Interviewer: The target is a bacterial glutaredoxin family protein: MNIAIYKKTGCPWAAAVAAFLKAQDIPFEERDMTQNPDFKREVEEKSGQSKSPTLIIDGEVLPNASVEQVFEVLQKKK

The starting binder is an antibody Fv: VH: EVQLVESGGGLVQPGGSLRLSCVASGFTSDNNEMNWVRQAPGKGLEWLSYISNSGSLIYYADSVKGRFTISRDNAKNSMYLQMNSLRAEDTAVYYCVRRDYKKIGGGYDKVEISWGQGTLVTVSS VL: DIVMTQSPLSLPVTPGEPASISCRSSQSLDVAFLTFLDWYLQKPGQSPQLLIYLGSRRASGVPDRFSGSGSGTDFTLKISRVEAEDVGVYYCMQRFSIHTFGQGTRLEIK

Modelled complex:
Amino acid sequence: MNIAIYKKTGCPWAAAVAAFLKAQDIPFEERDMTQNPDFKREVEEKSGQSKSPTLIIDGEVLPNASVEQVFEVLQKKK
Amino acid sequence: EVQLVESGGGLVQPGGSLRLSCVASGFTSDNNEMNWVRQAPGKGLEWLSYISNSGSLIYYADSVKGRFTISRDNAKNSMYLQMNSLRAEDTAVYYCVRRDYKKIGGGYDKVEISWGQGTLVTVSS
Amino acid sequence: DIVMTQSPLSLPVTPGEPASISCRSSQSLDVAFLTFLDWYLQKPGQSPQLLIYLGSRRASGVPDRFSGSGSGTDFTLKISRVEAEDVGVYYCMQRFSIHTFGQGTRLEIK
């Protein structure tokens, strides 16, 4: 399972999702768009927007994802 | 605020087919999930099907699996339910249900849940 | 499937009095301090509307006389003082694994 979090530096919503995934021992990559504009272009190409956070979970794109949505999507992908 | 309008309900004989539609309007989000839920006359709520934001994840209740097909068209803000091999026990009001994931100031999340007014499906000889 | 059981199924209440509705799940609905349990109200002739999500969070526009509590497998919806507009059928719903509704609790004014 491939999970990427596109975020702006210091985004509290992104931090909440990252903390949840860490607590569940689920691997993920963080892609800070503030520090690397290539990540901003990547998420814009894939989804037409660059909101923080945007999660991509095995190709499912979740702009402004919340912890509860991330859990529910992961449950469905089992 | 999000508004949902279902259409396509009606009277059909057992073994027949119907296609339901649901159109979303108003302040929709670009991250939403959609569901079909039904309610038989005088009975409780029964979840039927789920479709993810992109349409890549789809699930059905056992009661309709193999007979019903959910789909969506994000360009039209629409969701559909193709119902085949209908049975008398499928008689119900069918609701479109949408969950919009939004952010509000101060780092808080908001989930907006919207229900349509329902469309009646009657399966009778 | 997770089975959701509500009690009571019928709840007559005098206006101004408190009401309490119980919901029990066949397995825990908790993960990482989140409780995947929602409460809905279906008023007569209307579609259901969300009251409480994630166990205890009030939906937008819901009066503070409504509160949700509980964790694990046991959940409670409380109305501190019932008003005439609160009449309808109350459903709990789990969204820990897909979605399952309880059978409903009809609240009536006596």

Where do they meet?

Designer: The heavy chain covers the target's E60–P63 strand and W13, while the light chain rests against the helix bearing E68, F71 and E72. Binder residues are labelled heavy or light; unlabelled ones are the target's. Numbering is sequential along each chain. However plausible, these structures and binding effects are computed, not measured.

Interviewer: Heavy Y108, in CDR-H3, grazes W13. With heavy Y108K, does binding fall behind the starting design, our incumbent?

Designer: No, it is predicted to bind about as well. The lysine hydrogen-bonds to W13 through its backbone, so the ring seems dispensable.

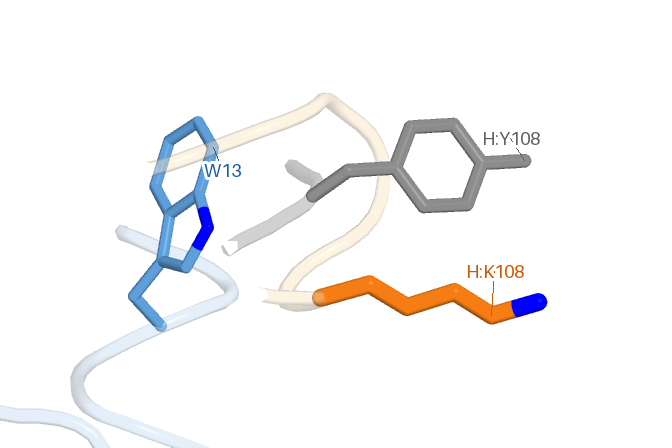
Heavy Y108K beside W13, with the old side chain gray, the new orange and the target blue. Each close-up shows one of several predicted models, with close polar atoms joined by dashes; a bond that most other predictions lack is treated as absent in the text.

Interviewer: Light F36, in CDR-L1, lies against E68, F71 and E72. How would light F36L change engagement?

Designer: It weakens predicted engagement. No reliable pose emerges, so the new contacts are unknown, but leucine may cover this helix less well than a broad ring.

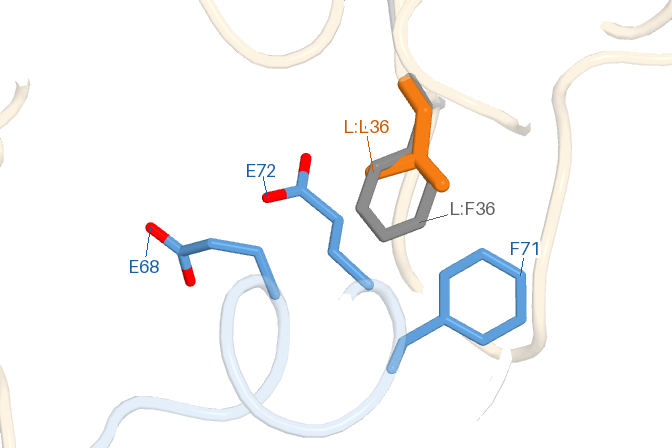
Light F36L laid onto the incumbent's pose, with E68, F71 and E72.

Interviewer: True or false: heavy Y108V, replacing the tyrosine that grazes W13, strengthens binding.

Designer: False; modelled binding is essentially unchanged. Valine also just brushes W13, again suggesting this side chain contributes little.

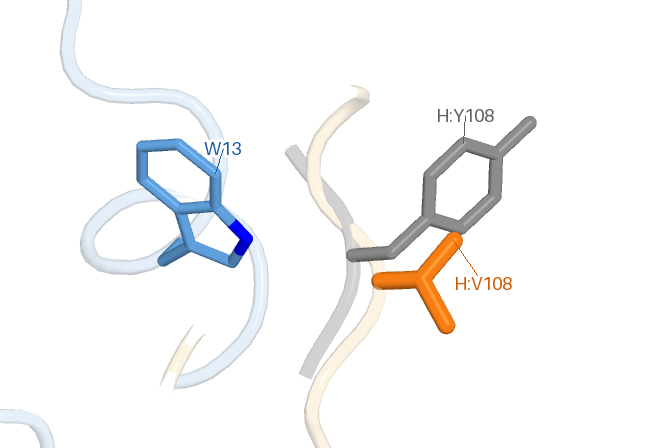
Heavy Y108V beside W13.

Interviewer: Heavy D109, in CDR-H3, hydrogen-bonds to W13 and touches S66. Would heavy D109H outperform the incumbent?

Designer: Yes, it is predicted to, and becomes the incumbent. Histidine fits against W13, N64, A65 and S66, hydrogen-bonding to the backbones of N64 and A65, while heavy R99 gains a salt bridge to E72. A polar ring probably fills this spot better than a small carboxylate.

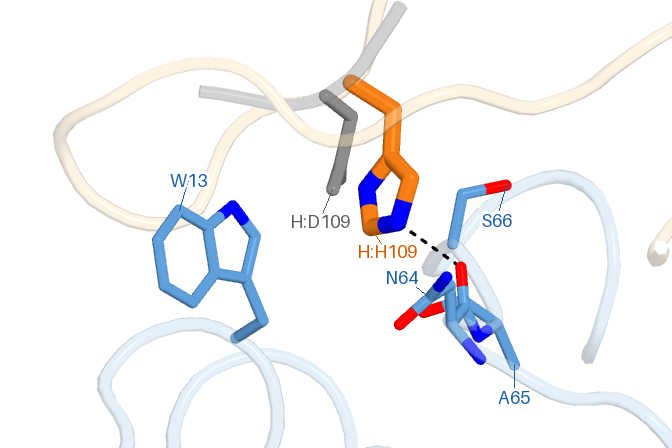
Heavy D109H with W13, N64, A65 and S66.

Interviewer: Neighbouring heavy K110 has no lasting target contact. Is binding lost with heavy K110T?

Designer: No, predicted binding is preserved, and the incumbent stays. Threonine makes no stable contact either, which may explain the tie.

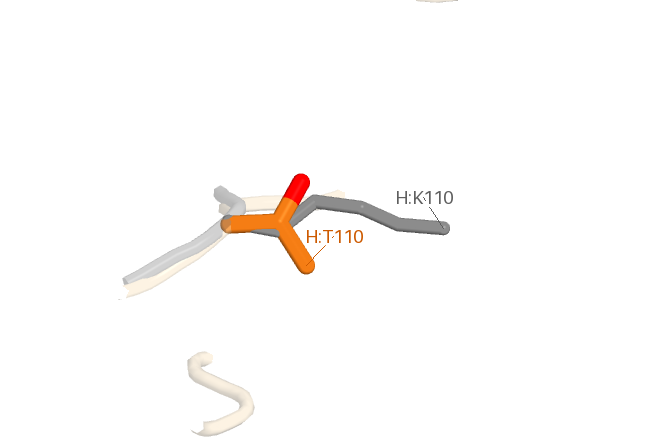
Heavy K110T, with no target residue close enough to draw.

Interviewer: Heavy G107 skims P12, W13 and A16; light L34, in CDR-L1, rests on E68. True or false: heavy G107Q/light L34F no longer binds as well as the incumbent.

Designer: True, it is expected to bind less well. Glutamine meets W13, phenylalanine meets V67, and heavy R99 switches its salt bridge from E72 to E68. Added bulk may shift the fit, but neither edit can be blamed alone.

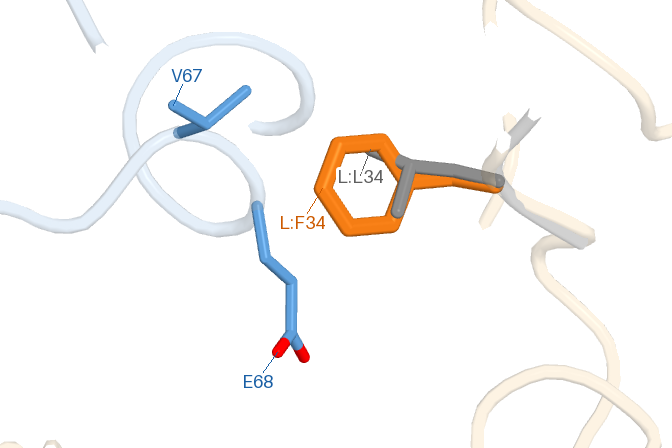
Light L34F with V67 and E68.

Interviewer: In CDR-H2, heavy Y50 leans on K76 and heavy G55 brushes E60. How would heavy Y50L/G55K change engagement?

Designer: Computed engagement stays about level, so neither edit is kept. Leucine still meets K76, and lysine finds no regular partner. Heavy N53 loses its hydrogen bonds to the strand, perhaps offset by gains such as heavy L57 against E60.

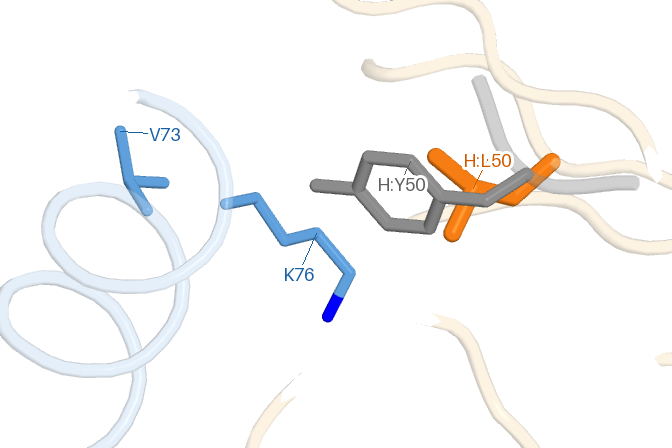
Heavy Y50L with V73 and K76.

Interviewer: Heavy I104 and heavy Y108 now both make backbone hydrogen bonds to W13. Does heavy I104R/Y108F strengthen binding?

Designer: No, predicted binding gets weaker. Phenylalanine keeps its bond, but arginine hardly reaches W13. Since heavy Y108 tolerates other replacements, arginine is the likelier cause, though this design doesn't isolate it.

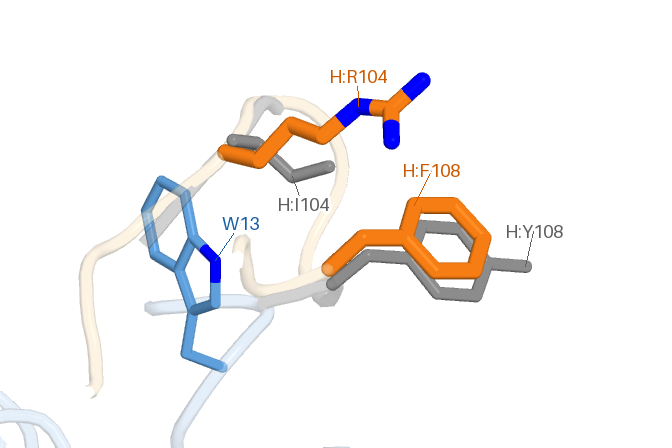
Heavy I104R/Y108F around W13.

Interviewer: Heavy K103, in CDR-H3, lies along W13 and N64, hydrogen-bonding to N64 and the backbone of target S52. Would heavy K103E outperform the incumbent?

Designer: No, it is predicted to underperform. Glutamate keeps only a glancing contact with N64. Shorter and unable to donate side-chain hydrogen bonds, it apparently cannot replace lysine's reach or amino group.

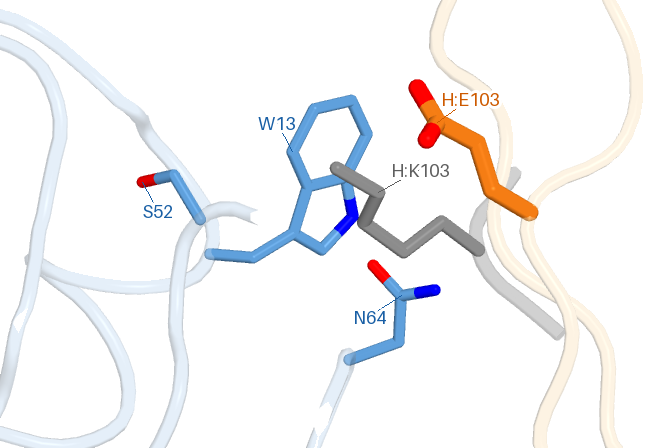
Heavy K103E with target W13, S52 and N64.

Interviewer: Heavy G107 only skims P12, W13 and A16, and the heavy Y108 backbone bonds to W13. Is binding lost with heavy G107A/Y108K?

Designer: No, predicted binding improves, and both edits carry forward. Alanine settles against P12, while lysine keeps the backbone bond. The added methyl plausibly suits proline's nonpolar ring. Heavy Y108K alone ties, but in the starting background, so the credit remains uncertain.

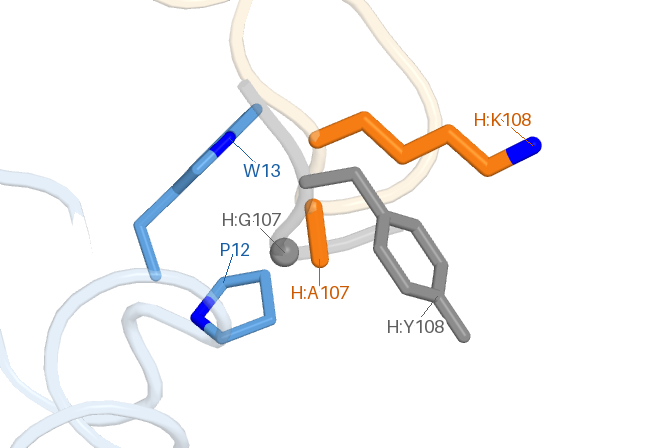
Heavy G107A/Y108K with P12 and W13.

Interviewer: Heavy D100, in CDR-H3, has no consistent target contact. With heavy D100E, does binding fall behind the incumbent?

Designer: No, it is modelled to bind better and takes over. Glutamate has no stable contact either, so direct contacts don't explain this. Heavy Y101 gains packing against S66 and E68, and heavy K103 regains a hydrogen bond to N64, though heavy H109 loses its bond to A65. The loop may settle differently.

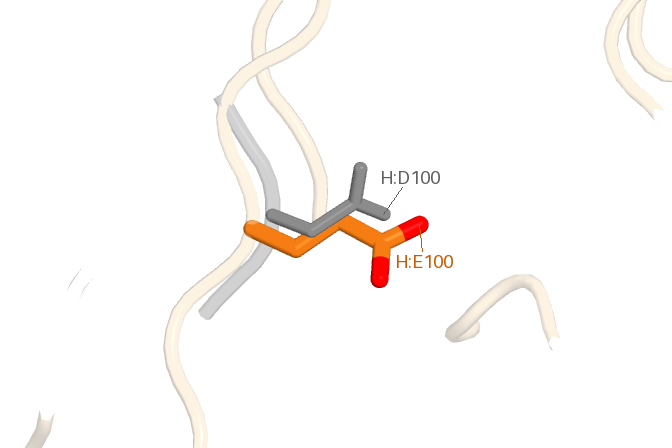
Heavy D100E, with no target residue within drawing range.

Interviewer: Heavy S54, in CDR-H2, touches E60 and hydrogen-bonds to it and to the V61 backbone. How would heavy S54L change engagement?

Designer: It greatly weakens predicted engagement. Leucine rests against V61, but those hydrogen bonds vanish, as do the ones from heavy N53. A bulky side chain lacking a hydroxyl probably disrupts this close polar fit.

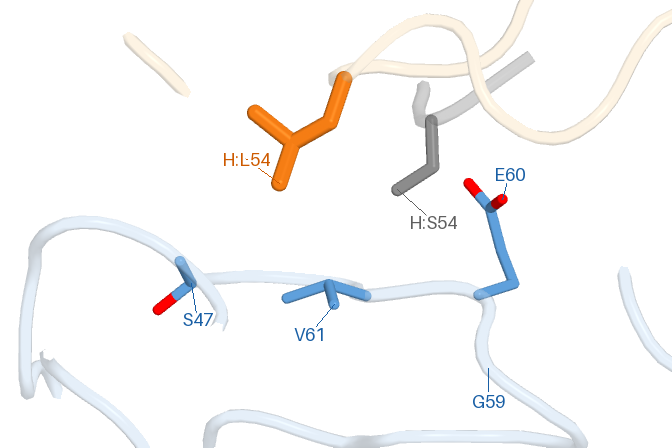
Heavy S54L with S47, G59, E60 and V61.

Interviewer: Light F96, in CDR-L3, sits against F71 and Q75. True or false: light F96R strengthens binding.

Designer: False; computed binding gets weaker. Arginine holds no lasting contact, suggesting that a flexible, charged side chain is a poor substitute for a ring beside F71.

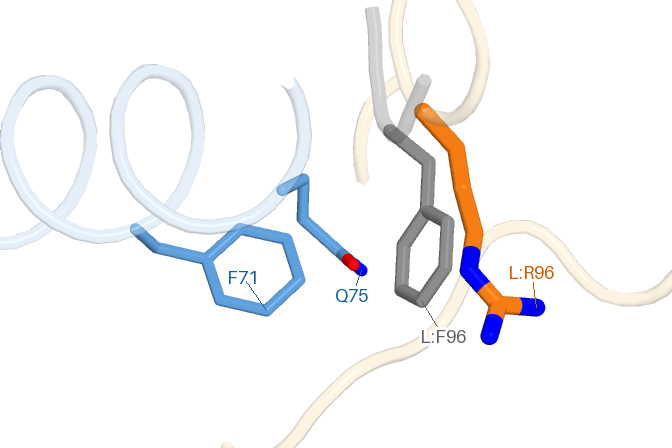
Light F96R with F71 and Q75.

Interviewer: Heavy K103 still contacts W13, N64 and target S52. Would heavy K103E outperform the present incumbent?

Designer: No, it is expected to underperform by a wide margin. Glutamate again only grazes N64. A loss in both backgrounds suggests that lysine's own packing and hydrogen bonds matter.

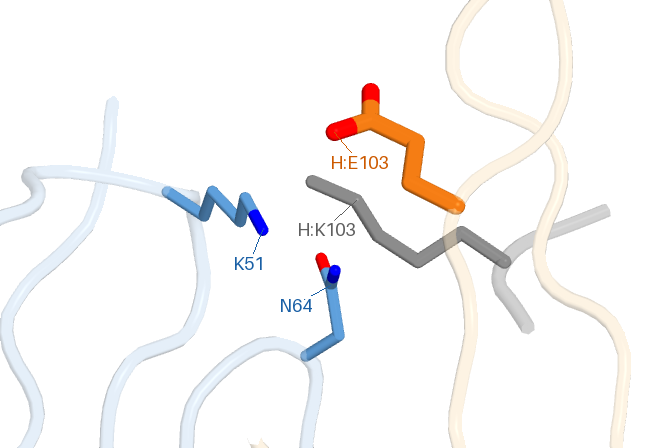
Heavy K103E with K51 and N64, the old binder laid onto the new pose.

Interviewer: Light F36 still covers E68, F71 and E72. Is binding lost with light F36L now?

Designer: Yes, predicted binding declines sharply. The binder adopts a different pose, with leucine against A19. The ring probably helps anchor the light chain on its original helix.

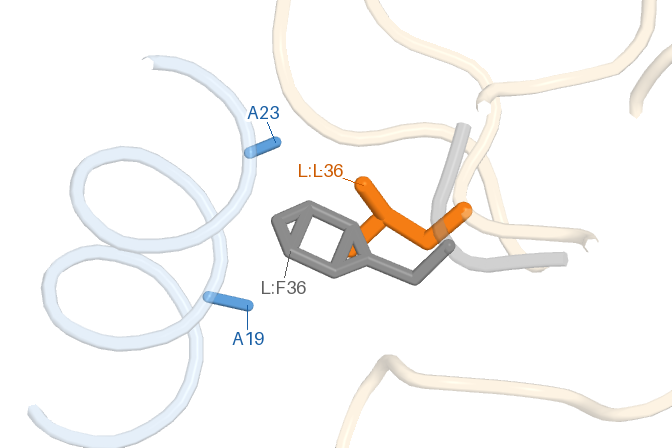
Light F36L with A19 and A23, the old binder laid onto the new pose.

Interviewer: Heavy G105, in CDR-H3, has no regular target partner. True or false: heavy G105A binds less well than the incumbent.

Designer: False; it is predicted to bind about as well, and the incumbent stays. Alanine finds no partner either. Its methyl seems tolerated, although heavy Y101 loses a hydrogen bond to E72.

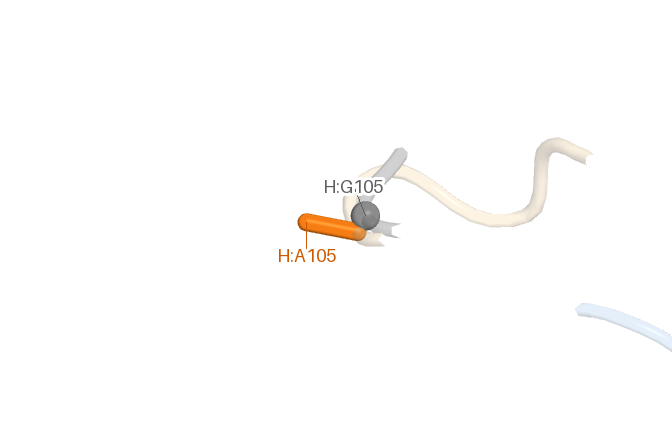
Heavy G105A, with no target residue near enough to show.

Interviewer: Heavy K110 still lacks a stable contact, and light H99, in CDR-L3, brushes E72 and K76. How would heavy K110T/light H99Y change engagement?

Designer: It weakens modelled engagement. The contacts are essentially the same and don't explain why. The earlier tie for heavy K110T casts suspicion on the tyrosine, but the background differs.

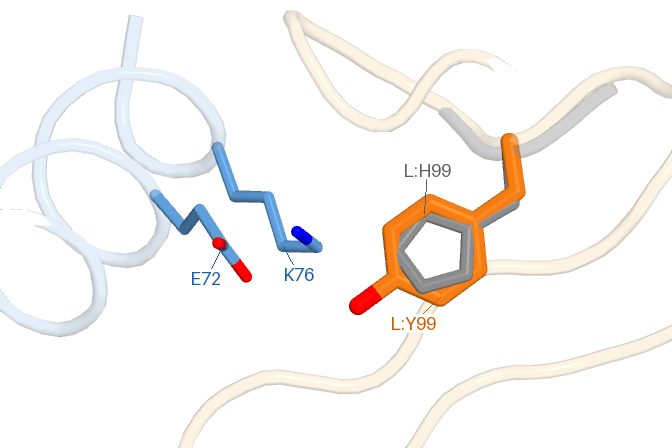
Light H99Y with E72 and K76.

Interviewer: Which design is best overall?

Designer: The one carrying heavy D100E/G107A/Y108K/D109H, all in CDR-H3. It is predicted to bind far better than the start, with a confidently modelled interface: VH: EVQLVESGGGLVQPGGSLRLSCVASGFTSDNNEMNWVRQAPGKGLEWLSYISNSGSLIYYADSVKGRFTISRDNAKNSMYLQMNSLRAEDTAVYYCVRREYKKIGGAKHKVEISWGQGTLVTVSS VL: DIVMTQSPLSLPVTPGEPASISCRSSQSLDVAFLTFLDWYLQKPGQSPQLLIYLGSRRASGVPDRFSGSGSGTDFTLKISRVEAEDVGVYYCMQRFSIHTFGQGTRLEIK

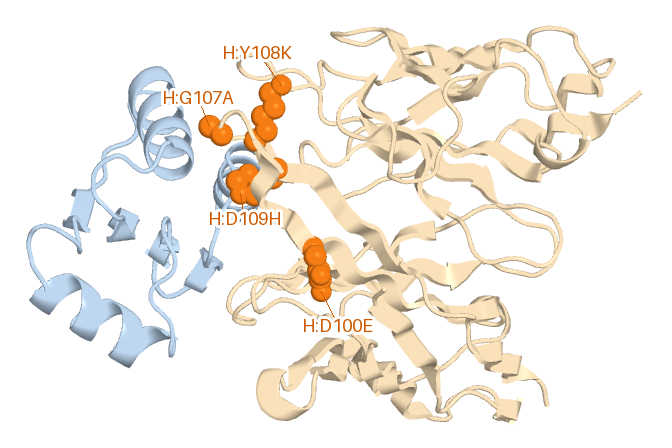
The final complex, target pale blue and binder pale orange, with side chains that differ from the start as orange spheres.

Interviewer: What does this target want from a binder?

Designer: The predictions favor aromatic rings at light F36 and light F96 against the F71 helix, and a small hydrogen-bonding residue at heavy S54 beside E60 and V61. Around W13 and N64, they favor a long hydrogen-bond donor at heavy K103 and a polar ring at heavy H109. Heavy A107 against P12, paired with heavy K108, is also favored, as is heavy E100, apparently indirectly.

They disfavor leucine or arginine in place of those respective light-chain rings, bulk at heavy S54, and charge reversal at heavy K103. Heavy position 108, which binds mainly through its backbone, appears to accept varied side chains.